Nanobody substitutions against a DUF2513 domain protein

The target is a DUF2513 domain-containing protein from Coriobacteriia: MTRDYDTMRTVLAIVAANDGPTSYGDFISVRDEAALKRELARLEADGLIESTIEFQDGSGICLGGEISGLTPEGREFFRLIENDRVWALVSRTLDSAGIDVSYPLLKEVSEEIVKRYVIGFIPDM

The starting nanobody, numbered sequentially along its chain, is: QVQLVETGGGLVQPGGSLRLSCTASGFTVSTYDMTWYRQAPGKQRELVAVINYRGNYTNYTDSVRGRFTISRDNTKNMVYLQMNSLKPEDTAVYYCNVYRSKSWGQGTQVTVSS

All structures and binding outcomes here are computed predictions, not measurements.

The first design puts N56K+Y99R into the starting nanobody, our initial baseline. In CDR2, N56 hydrogen-bonds to target S23 and D26 and rests against G25; in CDR3, Y99 hydrogen-bonds to target E54 and packs against E54, L63 and G64. The predicted binding outlook is strongly negative. The model finds no convincing placement for the binder. Both new charges look complementary to the nearby acids, but the longer side chains may not fit the original geometry.

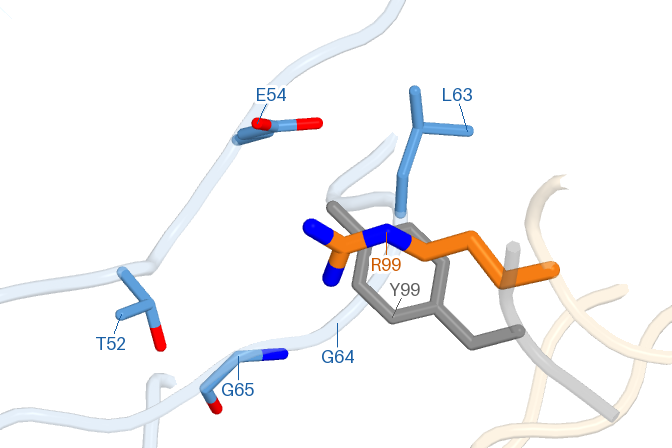
Y99R near target E54, L63 and G64, with the old side chain gray, the new one orange and target residues blue. These views use one predicted model apiece and draw its polar contacts as dashes; the text follows the consensus of the predictions, so the two can differ.

Next comes D33N+Y99Q. D33, in CDR1, lies against target G64 and hydrogen-bonds to the G65 backbone, next to where Y99 sits. This binder is predicted to engage the target far less tightly than the baseline. No reliable pose emerges, perhaps because removing both a carboxylate and a ring leaves too little grip on that loop.

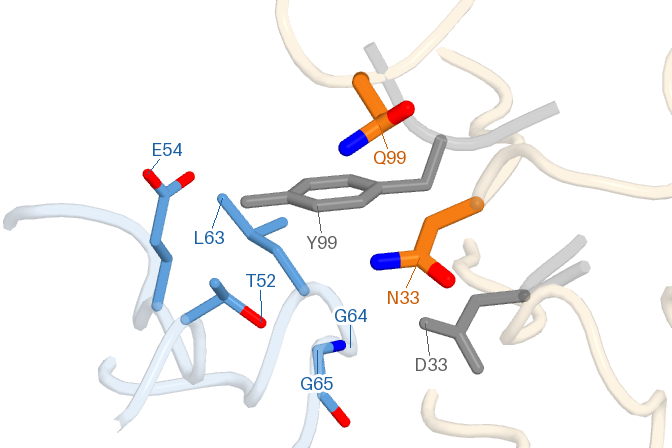
Y99Q and D33N near target E54, G64 and G65.

R54F+N59W brings aromatic rings into CDR2. Binder R54 forms a salt bridge with target D26 and a hydrogen bond to the P21 backbone, while N59 touches target I61. The modelled interface becomes much weaker, and the binder's position is uncertain. Phenylalanine can make neither of arginine's polar interactions, and tryptophan may be too bulky beside I61.

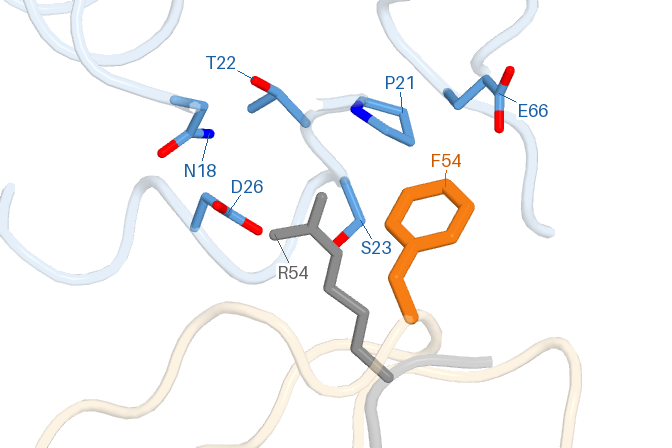
R54F near target P21, S23 and D26.

N52Y+N59D changes N52, a CDR2 residue hydrogen-bonded to target S23, along with N59 on target I61. The computed outlook for binding is very poor. There is no dependable complex to inspect, but tyrosine could crowd a site suited to a small amide, and aspartate would put a charge against a hydrophobic side chain.

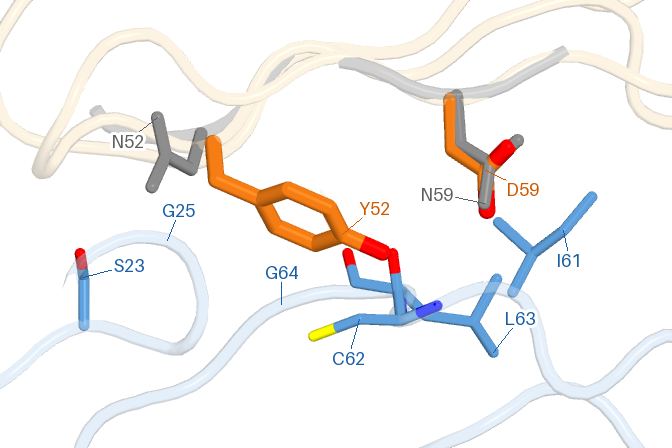
N52Y and N59D laid onto the baseline pose, near target S23 and I61.

N56T+Y57E alters CDR2 neighbors at a short target helix. N56 meets target S23, G25 and D26, while Y57 packs against target Y24 and C62 and hydrogen-bonds to the C62 backbone. The binder is expected to hold much less tightly than the baseline, and it has no well-defined pose. Threonine may not reach both of asparagine's partners, and glutamate offers no ring for Y24.

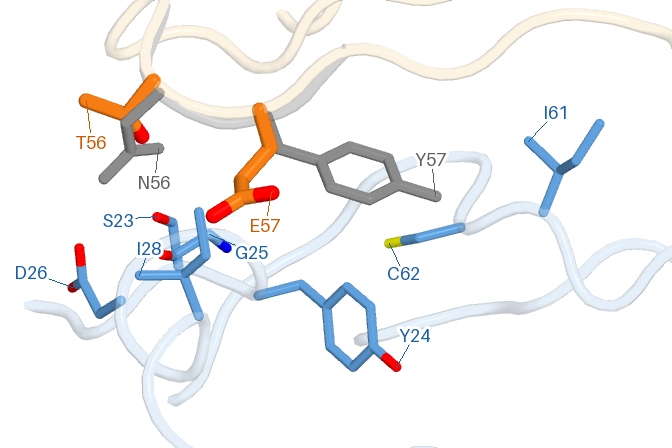
Y57E and N56T laid onto the baseline pose, near target S23, Y24, D26 and C62.

Y57G+Y99E replaces both the tyrosine on target Y24 and C62 and the one on target E54, L63 and G64. The interface is predicted to weaken sharply, with no credible docking. Glycine leaves no side chain to pack, and glutamate at 99 probably repels target E54.

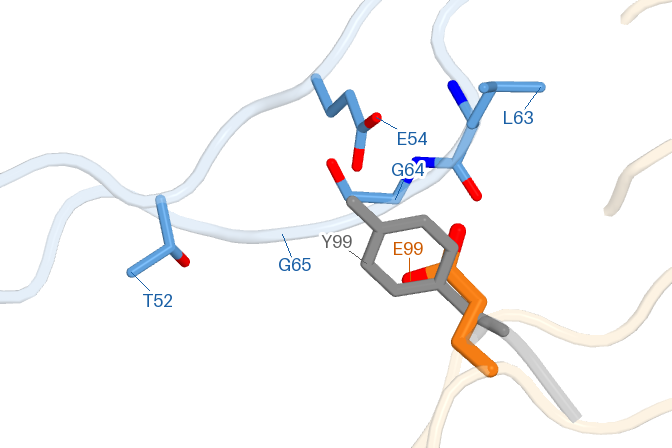
Y99E laid onto the baseline pose, near target E54, L63 and G64.

R54K+R100K exchanges two arginines for lysines. R54 reaches target P21 and D26, and R100, in CDR3, forms a salt bridge with target E54. The predicted binding outlook is positive, and this design becomes the baseline. Both salt bridges and the bond to P21 persist, and K54 also packs against target S23. Lysine may fit a little more neatly while keeping the charge, though neither substitution can be credited alone.

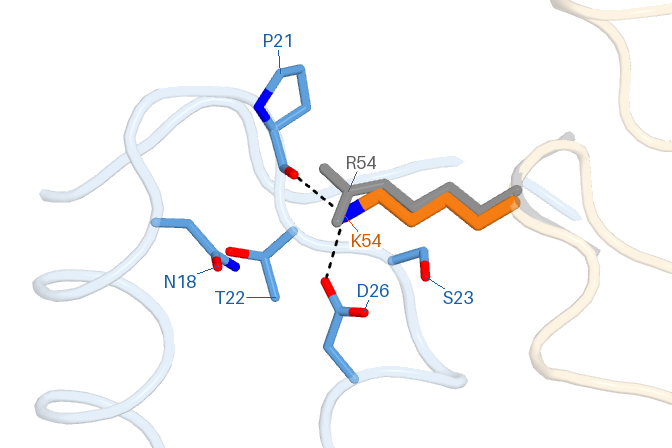
R54K near target P21, S23 and D26.

N56D+Y57R returns to the asparagine bonded to target S23 and D26 and the tyrosine on target Y24 and C62. Modelled engagement is far looser than the baseline's, and the binder cannot be placed with confidence. Aspartate keeps asparagine's shape but loses its side-chain donor and faces the negative D26. Arginine is probably a poor stand-in for the ring.

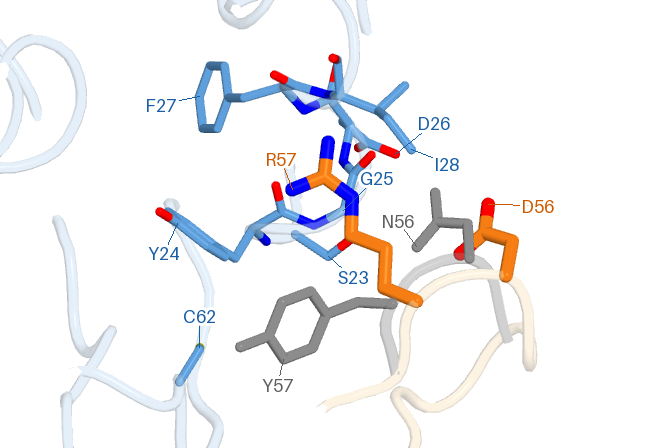
Y57R and N56D laid onto the baseline pose, near target S23, Y24, D26 and C62.

V50Y+Y53H also lies within CDR2. V50 packs against target I61, and Y53 hydrogen-bonds to target E66 in this baseline. The interface is expected to become much weaker. No trustworthy pose remains; tyrosine may overfill valine's space, and the shorter histidine may fall short of E66.

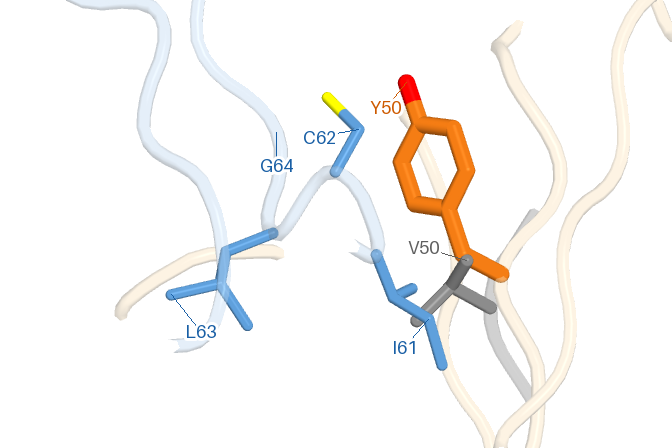
V50Y near target I61, C62 and L63.

In D33S+N59D, the residues replaced contact target G64 and G65, and target I61, respectively. The predicted binding outlook is again strongly negative, with the arrangement of the complex unresolved. Serine may be too short to bond to the G65 backbone, but N59D, shared with an earlier poor design, could be equally responsible.

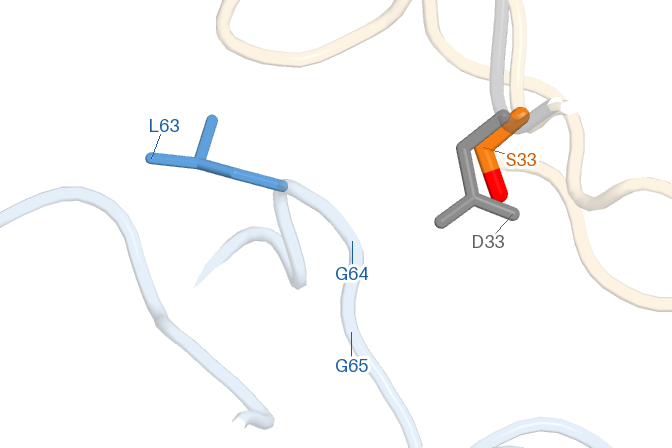
D33S laid onto the baseline pose, near target L63, G64 and G65.

Y53H+K100N changes the hydrogen-bond partner of target E66 and the salt-bridge partner of target E54. This binder is predicted to engage less tightly than the baseline. It still docks, but H53 only grazes E66 and N100 hardly reaches E54, so lost reach and charge are the likely costs. Since Y53H leaves a pose here, V50Y is the stronger suspect in their earlier pairing.

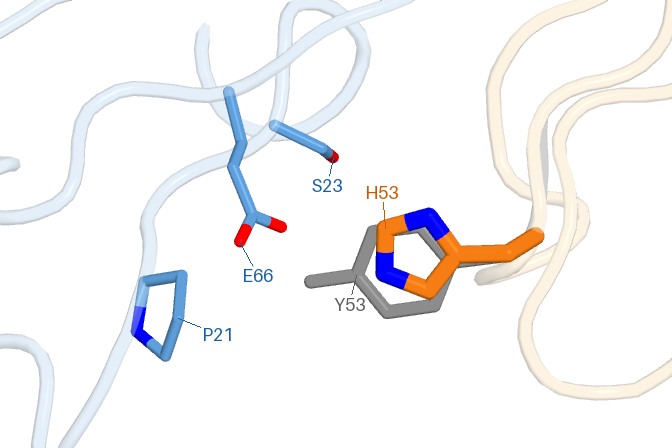
Y53H near target P21, S23 and E66.

Y57I+Y99T puts beta-branched residues in place of the rings on target Y24 and C62 and on target E54, L63 and G64. The computed interface is far weaker, and no clear binding mode appears. These short side chains probably cannot cover the same surfaces, and isoleucine has no hydrogen-bonding group.

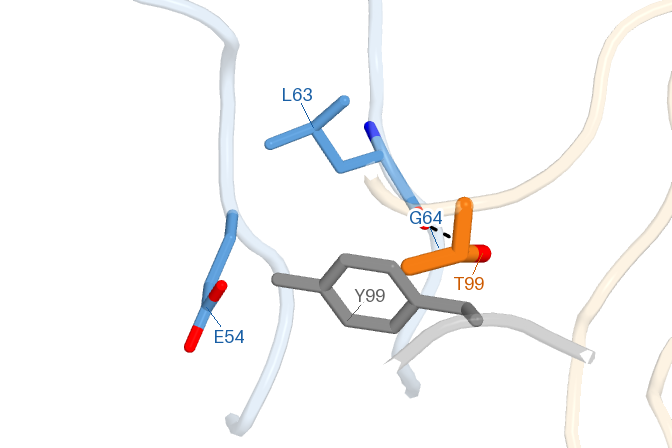
Y99T near target E54, L63 and G64.

V50I+N52L enlarges the valine on target I61 and replaces the amide bonded to target S23. The modelled binding outlook is negative. I50 now packs against target L63, and L52 against target Y24 and C62. Binder L47 picks up target I61 and binder Y53 meets target S23, but the unchanged N56 loses its hold on target S23, G25 and D26. The new packing apparently does not repay the lost hydrogen bonds.

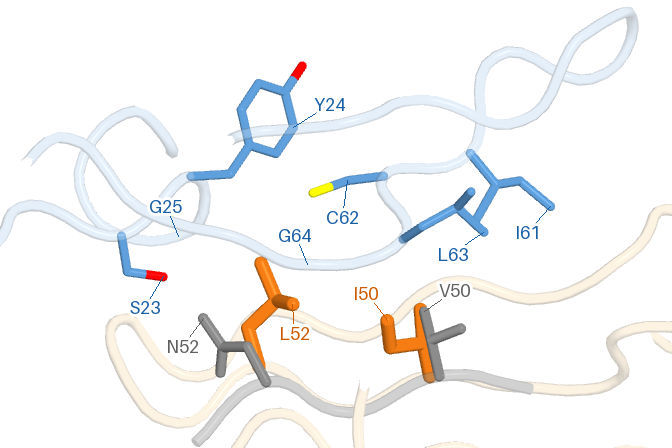
N52L and V50I near target S23, Y24, I61, C62 and L63.

Y57V+Y99L makes both interface tyrosines aliphatic, the first facing target Y24 and C62, the second target E54, L63 and G64. Predicted engagement falls far below the baseline's, without a convincing pose. Hydrophobicity alone seems insufficient for at least one of these sites.

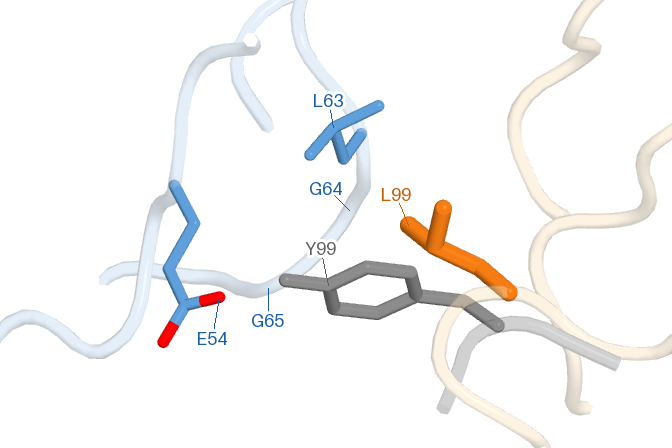
Y99L laid onto the baseline pose, near target E54, L63 and G64.

Y53S+Y99R replaces the tyrosines that hydrogen-bond to target E66 and E54. The interface is predicted to become weaker. S53 makes no persistent contact. R99 forms a salt bridge with target E54, bonds to the target T52 backbone and packs against E54 and G64, but no longer against L63; binder L47 gains target I61. Losing E66 and the ring's packing may outweigh these additions. Arginine can thus be accommodated at 99, which casts suspicion on N56K in the first design, although the baseline has since changed.

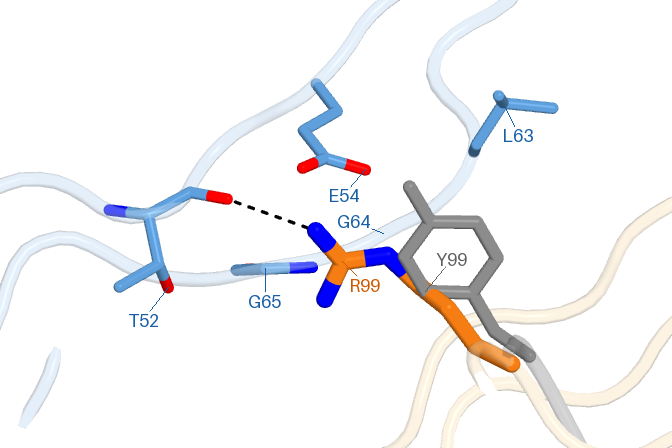
Y99R near target T52, E54 and G64.

K54R+N59S restores arginine where lysine contacts target P21, S23 and D26, and shortens the asparagine on target I61. The computed outlook for binding is markedly negative. Yet R54 keeps all of lysine's contacts and S59 still touches I61, so the contacts do not explain the drop.

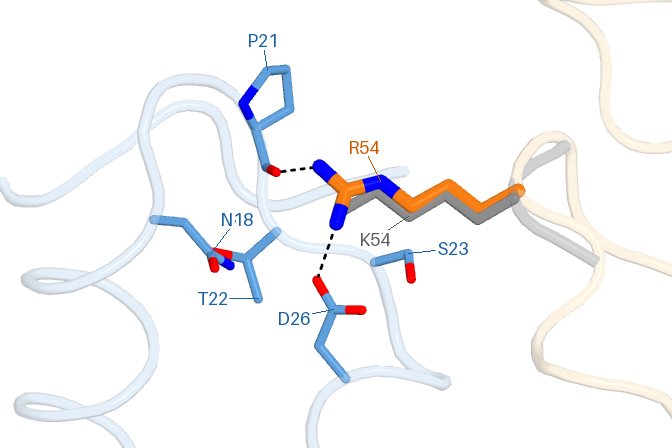
K54R near target P21, S23 and D26.

Y53R+Y99F changes the tyrosine bonded to target E66 and the one bonded to target E54 and lying over L63 and G64. This binder is predicted to engage more tightly than the baseline, and takes its place. R53 packs against E66 and forms a salt bridge with it. F99 gives up the hydrogen bond but keeps the packing and extends it to target G65, while framework residue L47 gains target I61 and L63. A new charge pair and a ring lying close against the glycines plausibly both help, but their contributions cannot be separated.

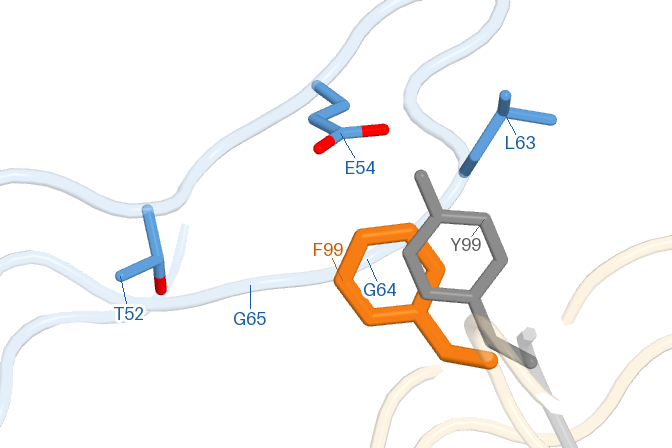
Y99F near target E54, L63, G64 and G65.

Y57S+F99H replaces the tyrosine on target Y24 and C62 and the phenylalanine spanning target E54 and L63 to G65. The modelled interface weakens greatly, and the binder's placement becomes unreliable. Serine keeps a hydroxyl but lacks tyrosine's reach and surface, and histidine's smaller, polar ring may pack less well.

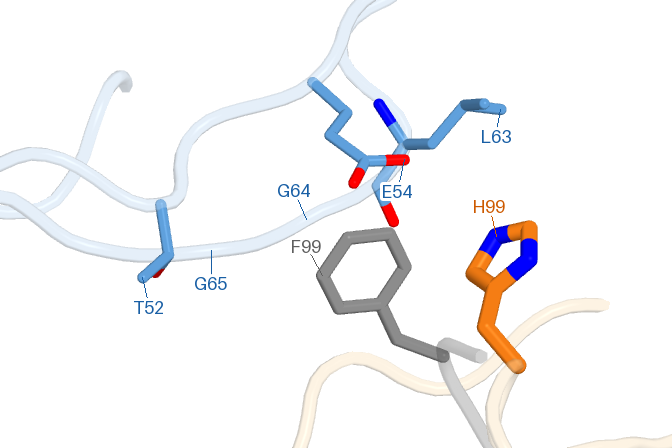
F99H laid onto the baseline pose, near target E54, L63, G64 and G65.

V50D+N56S changes the valine against target I61 and the asparagine at target S23, G25 and D26. The predicted binding outlook is strongly negative, with no dependable pose. Aspartate probably buries a charge against I61, and serine may be unable to bridge S23 and D26.

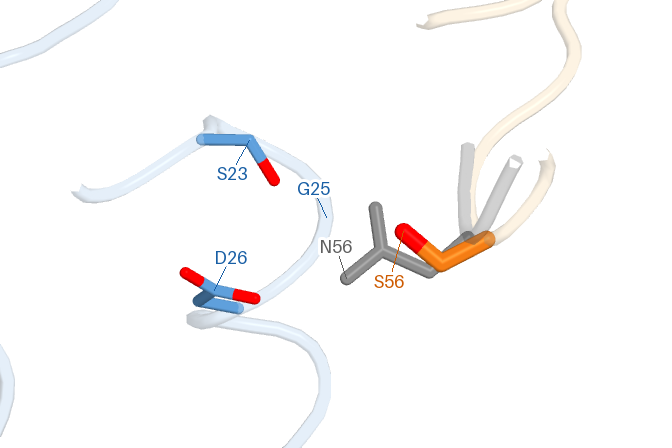
N56S laid onto the baseline pose, near target S23, G25 and D26.

The best design overall carries Y53R+R54K+Y99F+R100K. It is predicted to bind better than the starting nanobody, through a confidently modelled interface, and its sequence is: QVQLVETGGGLVQPGGSLRLSCTASGFTVSTYDMTWYRQAPGKQRELVAVINRKGNYTNYTDSVRGRFTISRDNTKNMVYLQMNSLKPEDTAVYYCNVFKSKSWGQGTQVTVSS

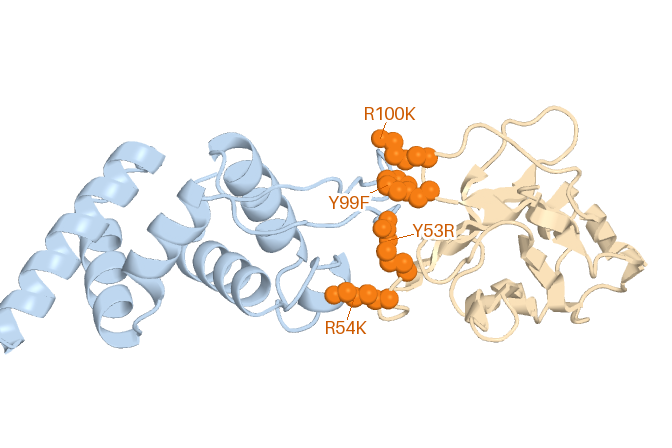
The whole final complex, with the target pale blue, the binder pale orange and the side chains that differ from the start as orange spheres.

For this target, the predictions favor long, positive side chains opposite its acids: binder R53 at E66, K54 at D26 and K100 at E54. They also favor two aromatic rings, Y57 against target Y24 and C62, and F99 across target E54 and L63 to G65. Every design that replaces Y57 loses its pose. At 99 the hydroxyl appears dispensable, but no design with anything other than tyrosine or phenylalanine there matches its baseline.

Around these, the predictions favor keeping the compact polar residues: binder N52 and N56 at target S23 and the adjoining helix, and D33 at the target G65 backbone. Target I61 is best met by the modest side chains of V50 and N59, with framework L47 covering target Q56, I61 and L63.

The things to avoid are bulk or negative charge beside target I61, acids facing target D26 or E54, shorter side chains at binder 53 and 100, and trading the hydrogen bonds of N52 and N56 for hydrophobic packing. Because all substitutions come in pairs, these preferences for individual positions remain inferences.